A glutamate on a short loop between two helices marks the middle of this site, with acidic residues and arginines nearby and a histidine and a tyrosine on a neighboring helix. The target is a transcriptional regulator with an XRE-family helix-turn-helix domain from Salinibacter ruber, and the binder is an antibody Fv. All structures here are predicted, and every outcome is computed from their interfaces rather than measured.

Target sequence: MPNPYDAGDYLSLEELGQLAKRRRREDGETQEDAAAALRVEQSNISRAESGRSNAKDVLFRLIRHYTELDVESEPHYRLVEK

Starting antibody: VH: QVQLVQSGAEVKKPGSSVKVSCKASGGNLYELGSSWVRQAPGQGLEWMGWIRTSSGFTNYAQKFQGRVIITADESSNTAYMELNSLKSEDTAVYYCAKKFGSYRETDYGYIWEMQIIWGQGTMVTVSS VL: DIVLTQTPLSLPVSLGDQASISCRSSQSLENSEGMINFHWYLQKPGQSPKLLIYKVSNRASGVPDRFSGSGSGTDFTLKISRVEAEDLGVYFCSQKKGLPPVTFGAGTKLELK

Co-folded model of the target and the binder:
């Protein structure tokens, strides 16, 4: 599945993690570099890039740090027939 | 296309300070960070420091630690380099170099590409 | 600091020649994740540097395919298959393996015989 990385796209935490990891690596930076910049432990970077729900705050910071985007959580509602 | 425009040439006395600006304009690329590199007359390139625009996180070459201050104003797409306690050895052209990311469309989707764009340079002359 | 040693420092050529420029690092440029942040720049007379090749072998946008980069570890090479007049100038290698400073080679001047 392509991720065109436009505002308005919906991504899972796992997909956001892969996006953050890809952009960080394309920037030539290690997890240690990211940890230093965000002032967190390297293990928090690893968990965030893996899409762990308990590292969601760090993941959103990684997205803002390495991309032109921010993350907004929105509920989804599915229409069903009566 | 992105263009970087630096502030104009400056003549300074020893012991004074200089602040050089570097503004990105044109295009819609996301700025990842700004480096400052100087080139003394007839010499090679010397990296001074870098700032990541989004966070303000900075790294400086040890040689300039304590004398250089690099800042960025994300809202104006402008980075600044201030060099204090100037000496005649600081006479050089000062370049900013900004790193940008962009997408390129391919048959298999989009590829994130790195671009590094340099400003035109700012001559700083330090003489009594 | 990581030292980059370029050879030769001056490379006289005729137009149409193949040119090869070497950059040797004082230590391996592979970081802990196997990435090599090694780049080539061209500075033409009176101009600022321009990016040619990033991450060892990737041509920057607008750079003709007669330019190619290769290497690993400590040894890196820039090749120009057929030198044209617009290729003349000073070539610099650079590295950003980890923490500062970023360093540059001393430059290789590509000039006509």
């Amino acid at each position: 599945m392509p991720n065109p990385y436009d505002a308005g796209d919906y991504l899972s935490l796992e997909e956001l993690g892969q996006l953050a990891k890809r952009r960080r690596r394309e920037d030539g930076e290690t997890q240690e570099d990211a940890a230093a910049a965000l002032r967190v432990e390297q293990s928090n970077i690893s968990r965030a890039e893996s899409g762990r729900s308990n590292a969601k705050d760090v993941l959103f910071r990684l997205i803002r740090h390495y991309t032109e985007l921010d993350v907004e959580s929105e509920p989804h509602y599915r229409l069903v027939e009566k | 296309q992105v263009q970087l425009v630096q502030s104009g040439a400056e003549v300074k006395k020893p012991g004074s300070s200089v602040k050089v600006s570097c503004k990105a304009s044109g295009g819609n690329l996301y700025e990842l960070g700004s480096s400052w590199v100087r080139q003394a007359p007839g010499q090679g390139l010397e990296w001074m420091g870098w700032i990541r625009t989004s966070s303000g996180f900075t790294n400086y070459a040890q040689k300039f630690q304590g004398r250089v201050i690099i800042t960025a104003d994300e809202s104006s797409n402008t980075a600044y380099m201030e060099l204090n306690s100037l000496k005649s050895e600081d006479t050089a052209v000062y370049y900013c170099a900004k790193k940008f990311g962009s997408y390129r469309e391919t048959d298999y989707g989009y590829i994130w590409e790195m671009q590094i764009i340099w400003g035109q340079g700012t001559m700083v002359t330090v003489s009594s | 600091d990581i030292v980059l040693t370029q050879t030769p420092l001056s490379l006289p050529v005729s137009l149409g020649d193949q040119a090869s420029i070497s950059c040797r690092s004082s230590q391996s440029l592979e970081n802990s994740e196997g990435m090599i942040n090694f780049h080539w720049y061209l500075q033409k007379p009176g101009q600022s540097p321009k990016l040619l090749i990033y991450k060892v072998s990737n041509r920057a946008s607008g750079v003709p395919d007669r330019f190619s980069g290769s290497g690993s570890g400590t040894d890196f090479t820039l090749k120009i298959s057929r030198v044209e007049a617009e290729d003349l100038g000073v070539y610099f290698c650079s590295q950003k393996k980890g923490l500062p400073p970023v360093t540059f080679g001393a430059g290789t001047k590509l000039e006509l015989k």

Numbering runs sequentially along each chain. Antibody residues are marked heavy or light, and unmarked residues belong to the target. Each candidate is built on the current lead and compared with it.

## Candidate 1

Phenylalanine goes in place of heavy Tyr30, and arginine in place of light Pro100. The tyrosine, in CDR-H1, rests against Thr67 and Glu68 and hydrogen-bonds to the Thr67 backbone, while the proline has no steady contact.

The candidate comes out ahead in the prediction and becomes the current lead. The phenylalanine lies along Tyr66, Thr67 and Glu68, and the arginine finds no lasting partner. The hydroxyl seems dispensable, though either swap could supply the gain.

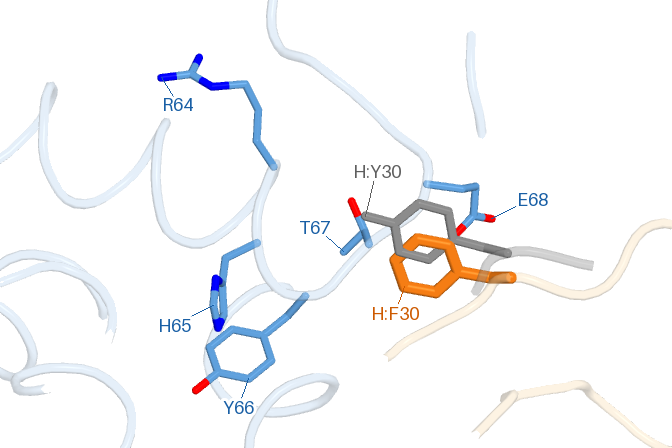
Phenylalanine (orange) in place of heavy Tyr30 (gray), with target residues Arg64 to Glu68 in blue. Here and below, any dashes link polar atoms that lie close in one sampled model; the description keeps to bonds found in a majority of the models.

## Candidate 2

This candidate has glutamate in place of heavy Ser54 and glutamine in place of light Glu33. The serine, in CDR-H2, hydrogen-bonds to the His65 backbone. Light Glu33, in CDR-L1, forms salt bridges with Arg24 and Arg25 and also contacts Thr30 and the Gln31 backbone.

Predicted affinity decreases sharply. The glutamine still hydrogen-bonds to Arg24 but cannot form salt bridges, and heavy Glu54 loses the backbone bond and sits near Asp70. Both lost attraction and new repulsion plausibly contribute.

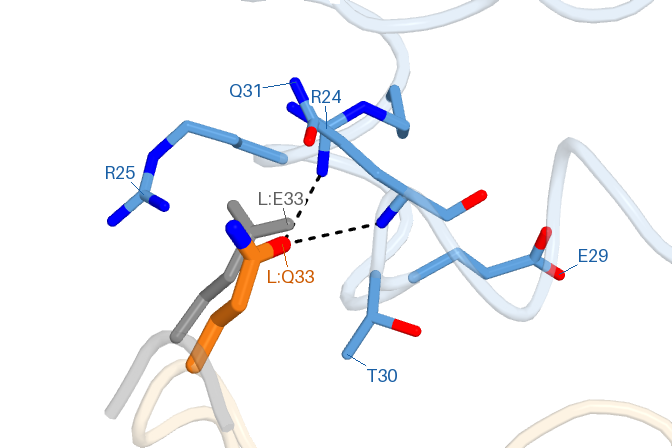
Glutamine in place of light Glu33, with Arg24, Arg25, Thr30 and Gln31.

## Candidate 3

Arginine goes in place of heavy Leu32, which lies against Asp27. In CDR-L3, arginine goes in place of light Lys96, which grazes Glu29, and tyrosine in place of light Leu99, which touches Ala36.

The calculation favors this candidate, and all three swaps enter the lead. Heavy Arg32 forms salt bridges with Glu26 and Asp27, despite the nearby Arg23. Light Arg96 pairs with Glu29, and light Tyr99 hydrogen-bonds to that glutamate while covering Asp33 and Ala37. Heavy Phe30 loses its packing. Cations and hydrogen-bond donors appear to suit this acidic stretch, although the individual contributions are unresolved.

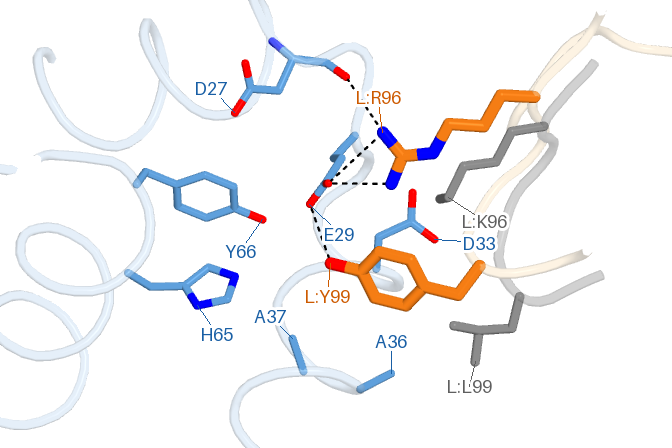
Tyrosine in place of light Leu99 and arginine in place of light Lys96, with Glu29, Asp33, Ala36 and Ala37.

## Candidate 4

Here tryptophan stands in place of heavy Tyr103, and valine in place of light Tyr99. The heavy tyrosine, in CDR-H3, touches Pro2 and hydrogen-bonds to Arg22 and Glu26. The light one bonds to Glu29 and covers Asp33 and Ala37.

The result is expected to be a weaker binder. Tryptophan lies against Pro4, Arg22 and Glu26 without those hydrogen bonds, and valine only brushes Asp33 and Ala36. Nonpolar contact seems a poor exchange for hydroxyls that reach charged groups.

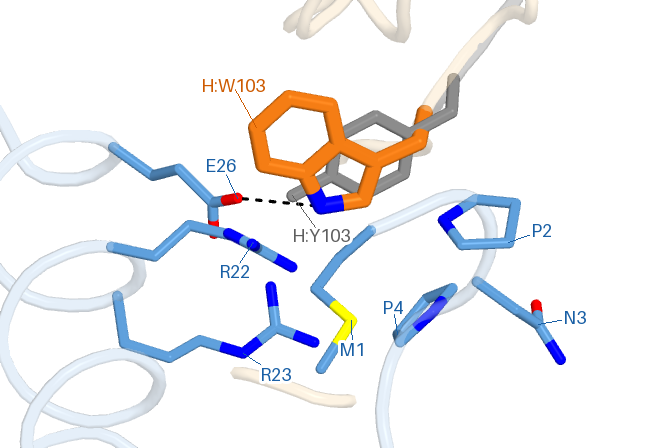
Tryptophan in place of heavy Tyr103, with Pro2, Pro4, Arg22 and Glu26.

## Candidate 5

The swaps are leucine in place of light Glu33, the partner of Arg24 and Arg25, and glycine in place of light Lys55, a CDR-L2 residue in slight contact with Arg25 and Glu26.

This candidate falls far behind in the prediction. The model cannot place it reliably on the target, so its contacts are unknown. Removing the charge that faces the arginines is a likely cause, but the glycine may also matter.

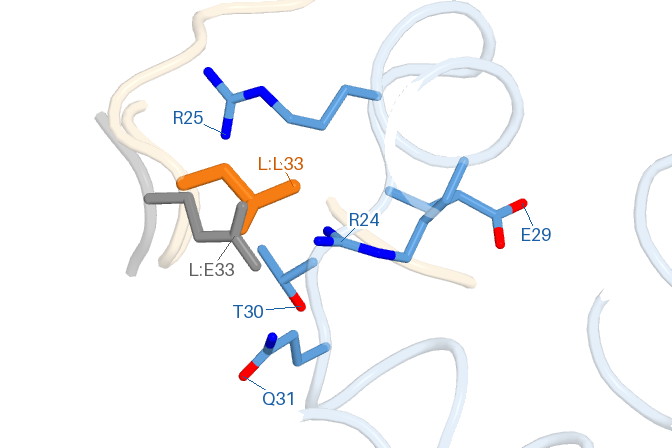
Leucine in place of light Glu33, laid onto the lead's pose, with Arg24, Arg25 and Thr30.

## Candidate 6

Tyrosine goes in place of heavy Arg52, and isoleucine in place of light Glu33. The arginine, in CDR-H2, forms salt bridges with Asp27 and Glu29, hydrogen-bonds to His65 and lies against His65 and Tyr66. The glutamate pairs with Arg24 and Arg25.

The calculation strongly disfavors the pair. The antibody shifts, leaving the tyrosine against Ala37 and His65 and the isoleucine against Thr30. Both chains give up salt bridges that probably help fix the orientation.

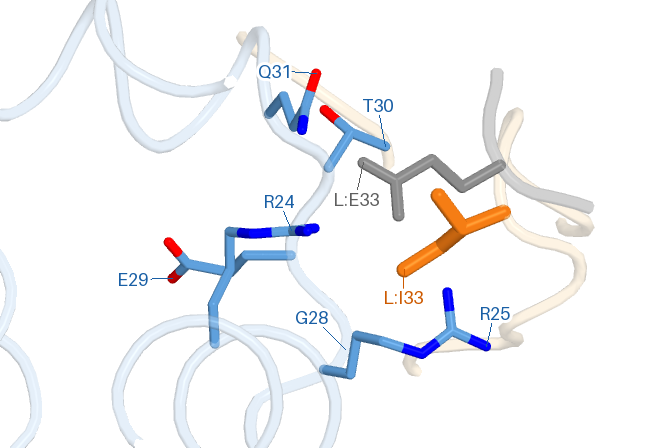
Isoleucine in place of light Glu33, with Arg24, Arg25, Thr30 and Gln31.

## Candidate 7

This candidate carries tyrosine in place of heavy Arg32, leucine in place of heavy Phe57, and aspartate in place of light Asn37. The arginine pairs with Glu26 and Asp27, the phenylalanine rests on Ala37 and His65, and the asparagine hydrogen-bonds to the Gly28 backbone.

A much weaker binder is expected. The tyrosine hydrogen-bonds to Glu26, but the leucine scarcely reaches the ring's former partners. The aspartate loses the Gly28 bond and brings negative charge toward Asp27. Any of these changes could be costly.

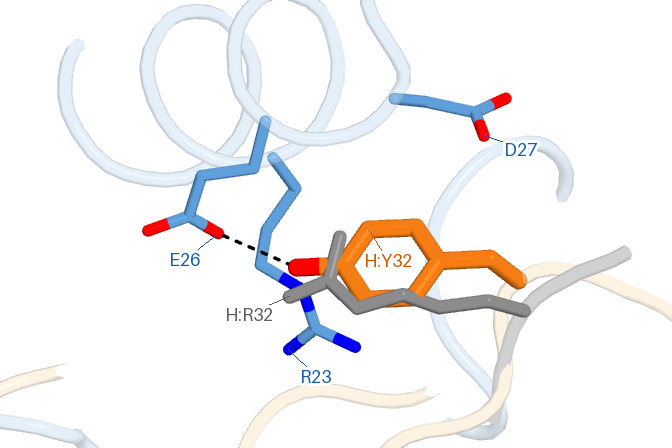
Tyrosine in place of heavy Arg32, with Arg23, Glu26 and Asp27.

## Candidate 8

Lysine goes in place of heavy Arg32, which bridges Glu26 and Asp27, and methionine in place of light Gly98, which just reaches Asp33.

Predicted affinity decreases by a wide margin. The lysine pairs with Asp27 and bonds to the Tyr66 backbone but leaves Glu26, while methionine gains no contact. Heavy Arg52 loses Asp27 and Tyr66, and heavy Ser54 its bond to His65. The lysine may compete for Asp27, or CDR-L3 may need its flexible glycine.

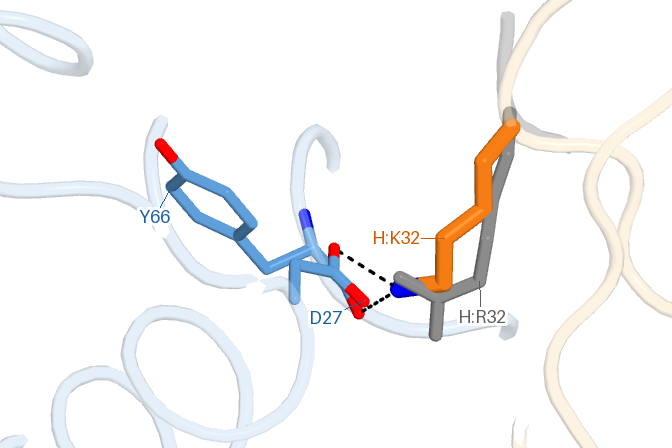
Lysine in place of heavy Arg32, with the lead laid onto the new pose, beside Asp27 and Tyr66.

## Candidate 9

Leucine stands in place of heavy Phe57, which rests on Ala37 and His65, and histidine in place of heavy Tyr103, which bonds to Arg22 and Glu26.

The candidate comes out well behind in the prediction. The pose moves, the histidine touches only Pro4, and the leucine makes glancing contact with Ala37 and Arg39. Heavy Arg52 again loses Asp27. The original rings may brace the antibody so that its central charges line up.

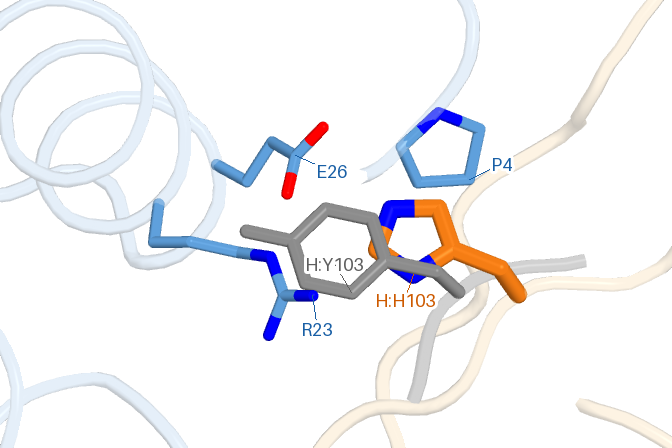
Histidine in place of heavy Tyr103, with the lead laid onto the new pose, beside Pro4, Arg23 and Glu26.

## Candidate 10

Both swaps fall in CDR-L3: tyrosine in place of light Arg96, which pairs with Glu29, and lysine in place of light Gly98, which grazes Asp33.

The candidate is heavily disfavored by the calculation. The tyrosine hydrogen-bonds to Asp33 and the lysine forms a salt bridge with Glu32, but both light 96 and light Tyr99 lose Glu29. New bonds along the helix apparently cannot replace that hold, though losing the glycine may also hurt.

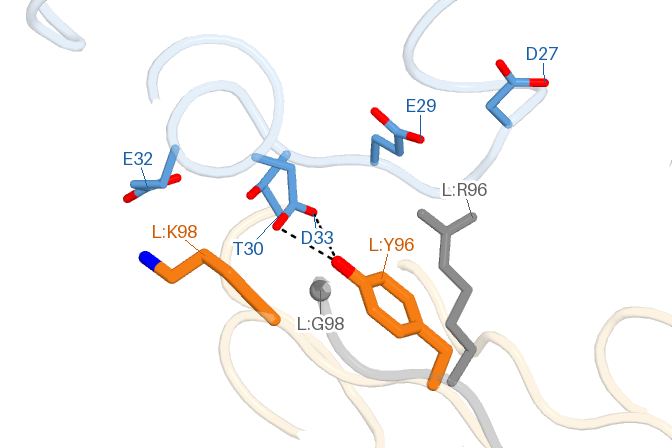
Tyrosine in place of light Arg96 and lysine in place of light Gly98, with Glu29, Glu32 and Asp33.

## Candidate 11

Threonine goes in place of heavy Arg32, histidine in place of heavy Trp50, and aspartate in place of heavy Lys99. The arginine pairs with Glu26 and Asp27, the tryptophan skims Glu29, and the lysine bonds to the Asp27 backbone.

Predicted affinity is essentially unchanged, and the lead stays. The new side chains make little or no contact, while heavy Phe30 regains Thr67 and Glu68 and heavy Tyr103 settles against Glu26. The heavy Arg32 salt bridges therefore look replaceable, and their loss alone is unlikely to explain candidates 7 and 8.

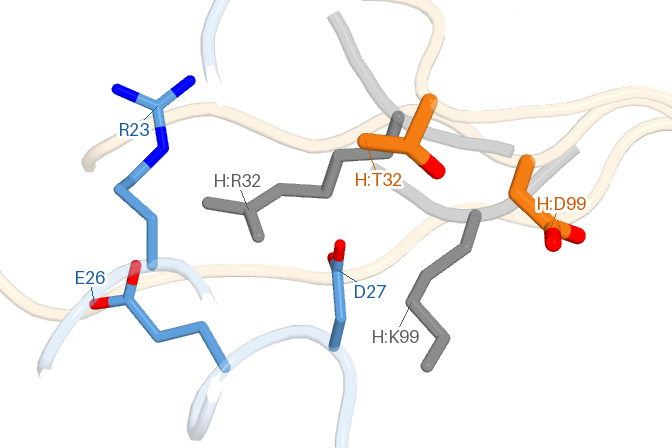
Threonine in place of heavy Arg32 and aspartate in place of heavy Lys99, with Arg23, Glu26 and Asp27.

## Candidate 12

This candidate has aspartate in place of heavy Phe30, now only just touching Glu68, and phenylalanine in place of heavy Trp112, which lies against Glu26.

It is expected to be a stronger binder and takes over as the lead. Each new residue keeps its predecessor's contact. Heavy Tyr110 now meets Asn3 and Pro4, and heavy Tyr103 leans on Glu26 but loses its bond to Arg22. The smaller ring may let CDR-H3 settle, though the contacts give no clear explanation.

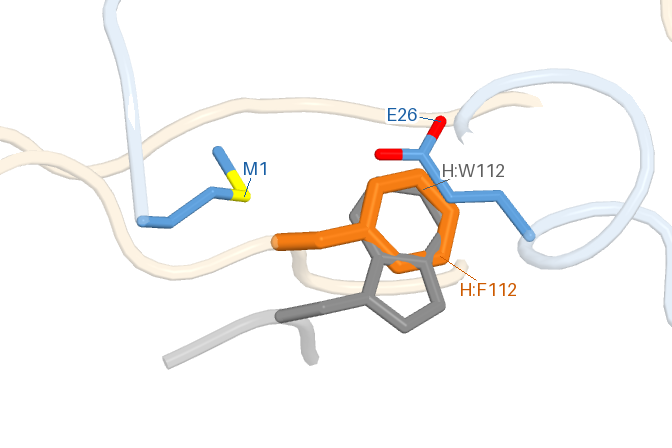
Phenylalanine in place of heavy Trp112, with Met1 and Glu26.

## Candidate 13

Phenylalanine returns in place of heavy Asp30, which grazes Glu68, and asparagine goes in place of heavy Arg52, which bridges Asp27 and Glu29.

Predicted affinity decreases steeply. Asparagine hydrogen-bonds to His65 and the Ala37 backbone but reaches neither acid, and heavy Ser54 and Ser55 lose their bonds to His65. The phenylalanine hardly contacts Arg64. Since earlier leads carried that ring, the missing arginine is the likelier cause.

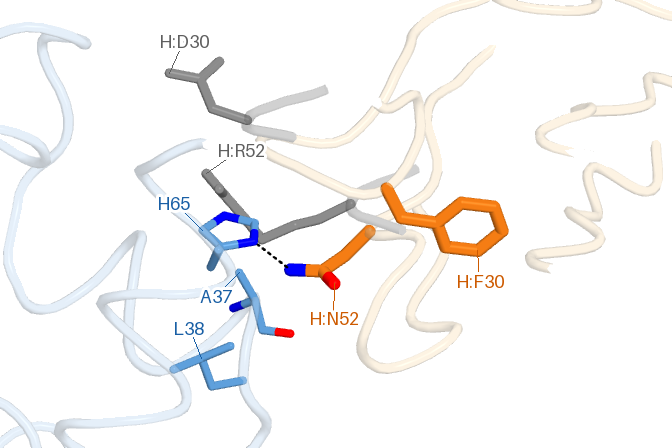
Asparagine in place of heavy Arg52 and phenylalanine in place of heavy Asp30, with the lead laid onto the new pose, beside Ala37, Leu38 and His65.

## Candidate 14

Isoleucine goes in place of heavy Gly33 in CDR-H1, and leucine in place of heavy Gln115 in CDR-H3. Neither original residue has a steady contact with the target.

The candidate comes out ahead in the prediction, and both swaps are kept. The new side chains also stay clear of the target, but heavy Asp30 gains a salt bridge with Arg23 and heavy Glu74 meets Glu68, despite their like charges. Light Lys55 loses its backbone bonds. The benefit is presumably indirect, perhaps through loop shape.

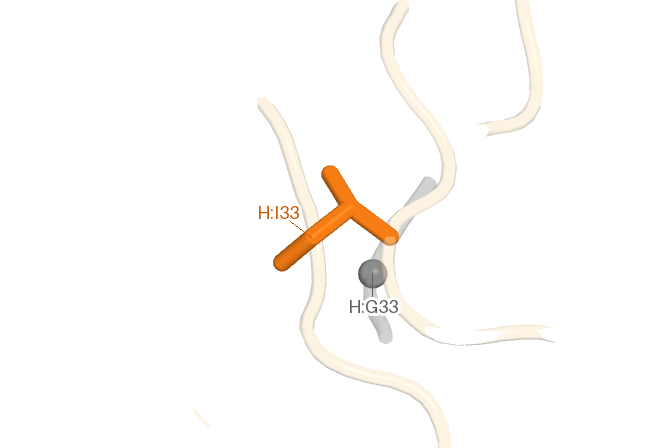
Isoleucine in place of heavy Gly33, with no target residue close enough to draw.

## Candidate 15

Glycine stands in place of heavy Tyr103, which touches Pro4 and hydrogen-bonds to Glu26, and alanine in place of heavy Phe112, which also rests on Glu26.

The calculation disfavors this candidate. Alanine still touches Glu26, whereas glycine makes no steady contact. The lost tyrosine is the more visible deficit, consistent with the other swaps at heavy 103, although none tests that position alone.

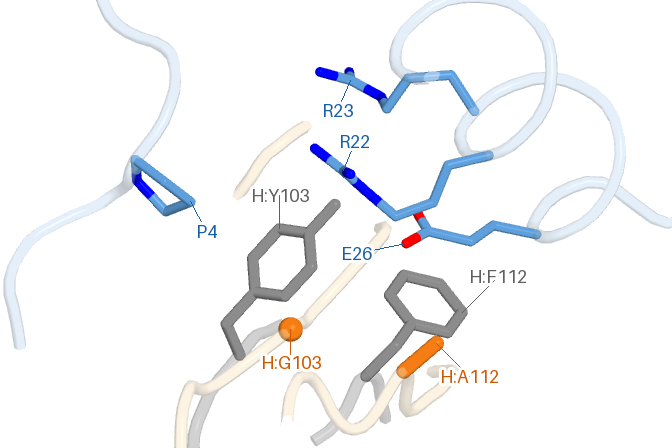
Glycine in place of heavy Tyr103 and alanine in place of heavy Phe112, with Pro4, Arg22 and Glu26.

## Candidate 16

The swaps are glutamine in place of heavy Asp30, which pairs with Arg23, and serine in place of heavy Tyr110, which lies against Asn3 and Pro4.

The candidate draws about level in the prediction, so the lead is retained. Glutamine rests against Glu68, and serine hydrogen-bonds to Asn3 and, through its backbone, to Met1. These peripheral positions seem able to trade one kind of contact for another.

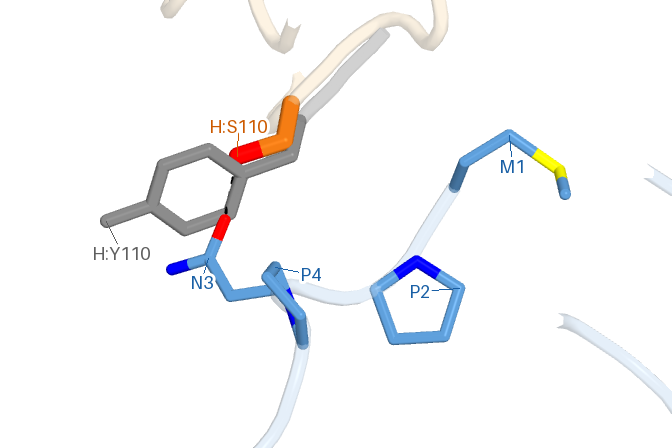
Serine in place of heavy Tyr110, with Met1 to Pro4.

## Candidate 17

Glutamine goes in place of heavy Ser54, and leucine in place of heavy Ser55. The first serine hydrogen-bonds to the His65 backbone and, through its own backbone, to Glu68. The second touches and bonds to His65.

This is expected to be a far weaker binder. Glutamine touches Glu68 and leucine touches His65, but the hydrogen bonds vanish and heavy Phe57 leaves His65. Short polar side chains probably let this loop approach closely.

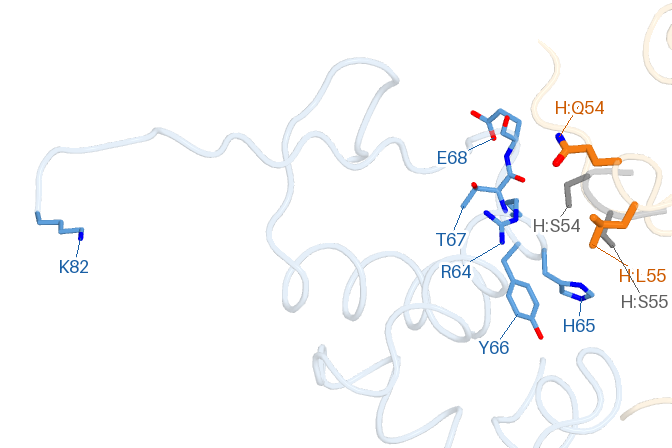
Glutamine in place of heavy Ser54 and leucine in place of heavy Ser55, with Arg64 to Glu68.

## The resulting design

Candidate 14 is the best overall, with a confidently modelled interface and predicted binding far stronger than the start's. It carries heavy Asp30, Arg32, Ile33, Phe112 and Leu115, and light Arg96, Tyr99 and Arg100.

Final antibody: VH: QVQLVQSGAEVKKPGSSVKVSCKASGGNLDERISSWVRQAPGQGLEWMGWIRTSSGFTNYAQKFQGRVIITADESSNTAYMELNSLKSEDTAVYYCAKKFGSYRETDYGYIFEMLIIWGQGTMVTVSS VL: DIVLTQTPLSLPVSLGDQASISCRSSQSLENSEGMINFHWYLQKPGQSPKLLIYKVSNRASGVPDRFSGSGSGTDFTLKISRVEAEDLGVYFCSQRKGYRPVTFGAGTKLELK

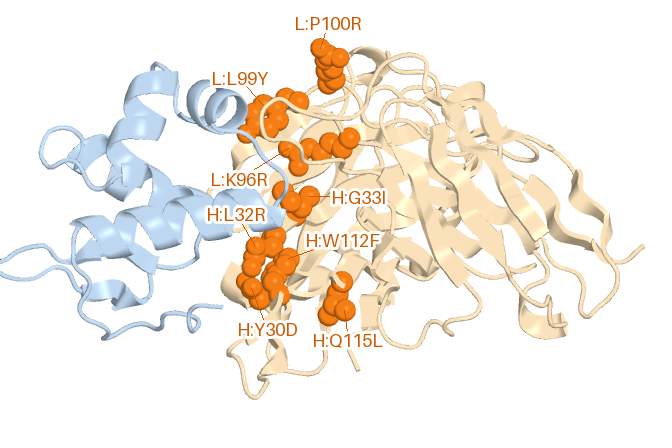
The whole final complex, with the target pale blue, the antibody pale orange, and side chains that differ from the start as orange spheres.

## What the target wants

The predictions favor matched charges around the target's central loop, although every position was changed alongside others. Asp27 and Glu29 are best met by arginine at heavy 52, with arginine at light 96 and tyrosine at light 99 also holding Glu29. Arg24 and Arg25 call for glutamate at light 33.

Around that core, the predictions favor serines at heavy 54 and 55 beside His65, phenylalanine at heavy 57 over Ala37 and His65, and tyrosine at heavy 103 against Glu26. Light Asn37 and Gly98 are best left alone. Heavy 30 and 110 allow more variety, and heavy 32 can do without its charge in at least one setting.

The changes to avoid are neutralizing heavy 52, light 33 or light 96, enlarging the CDR-H2 serines, and adding acids close to Asp27 or Asp70 without a compensating contact.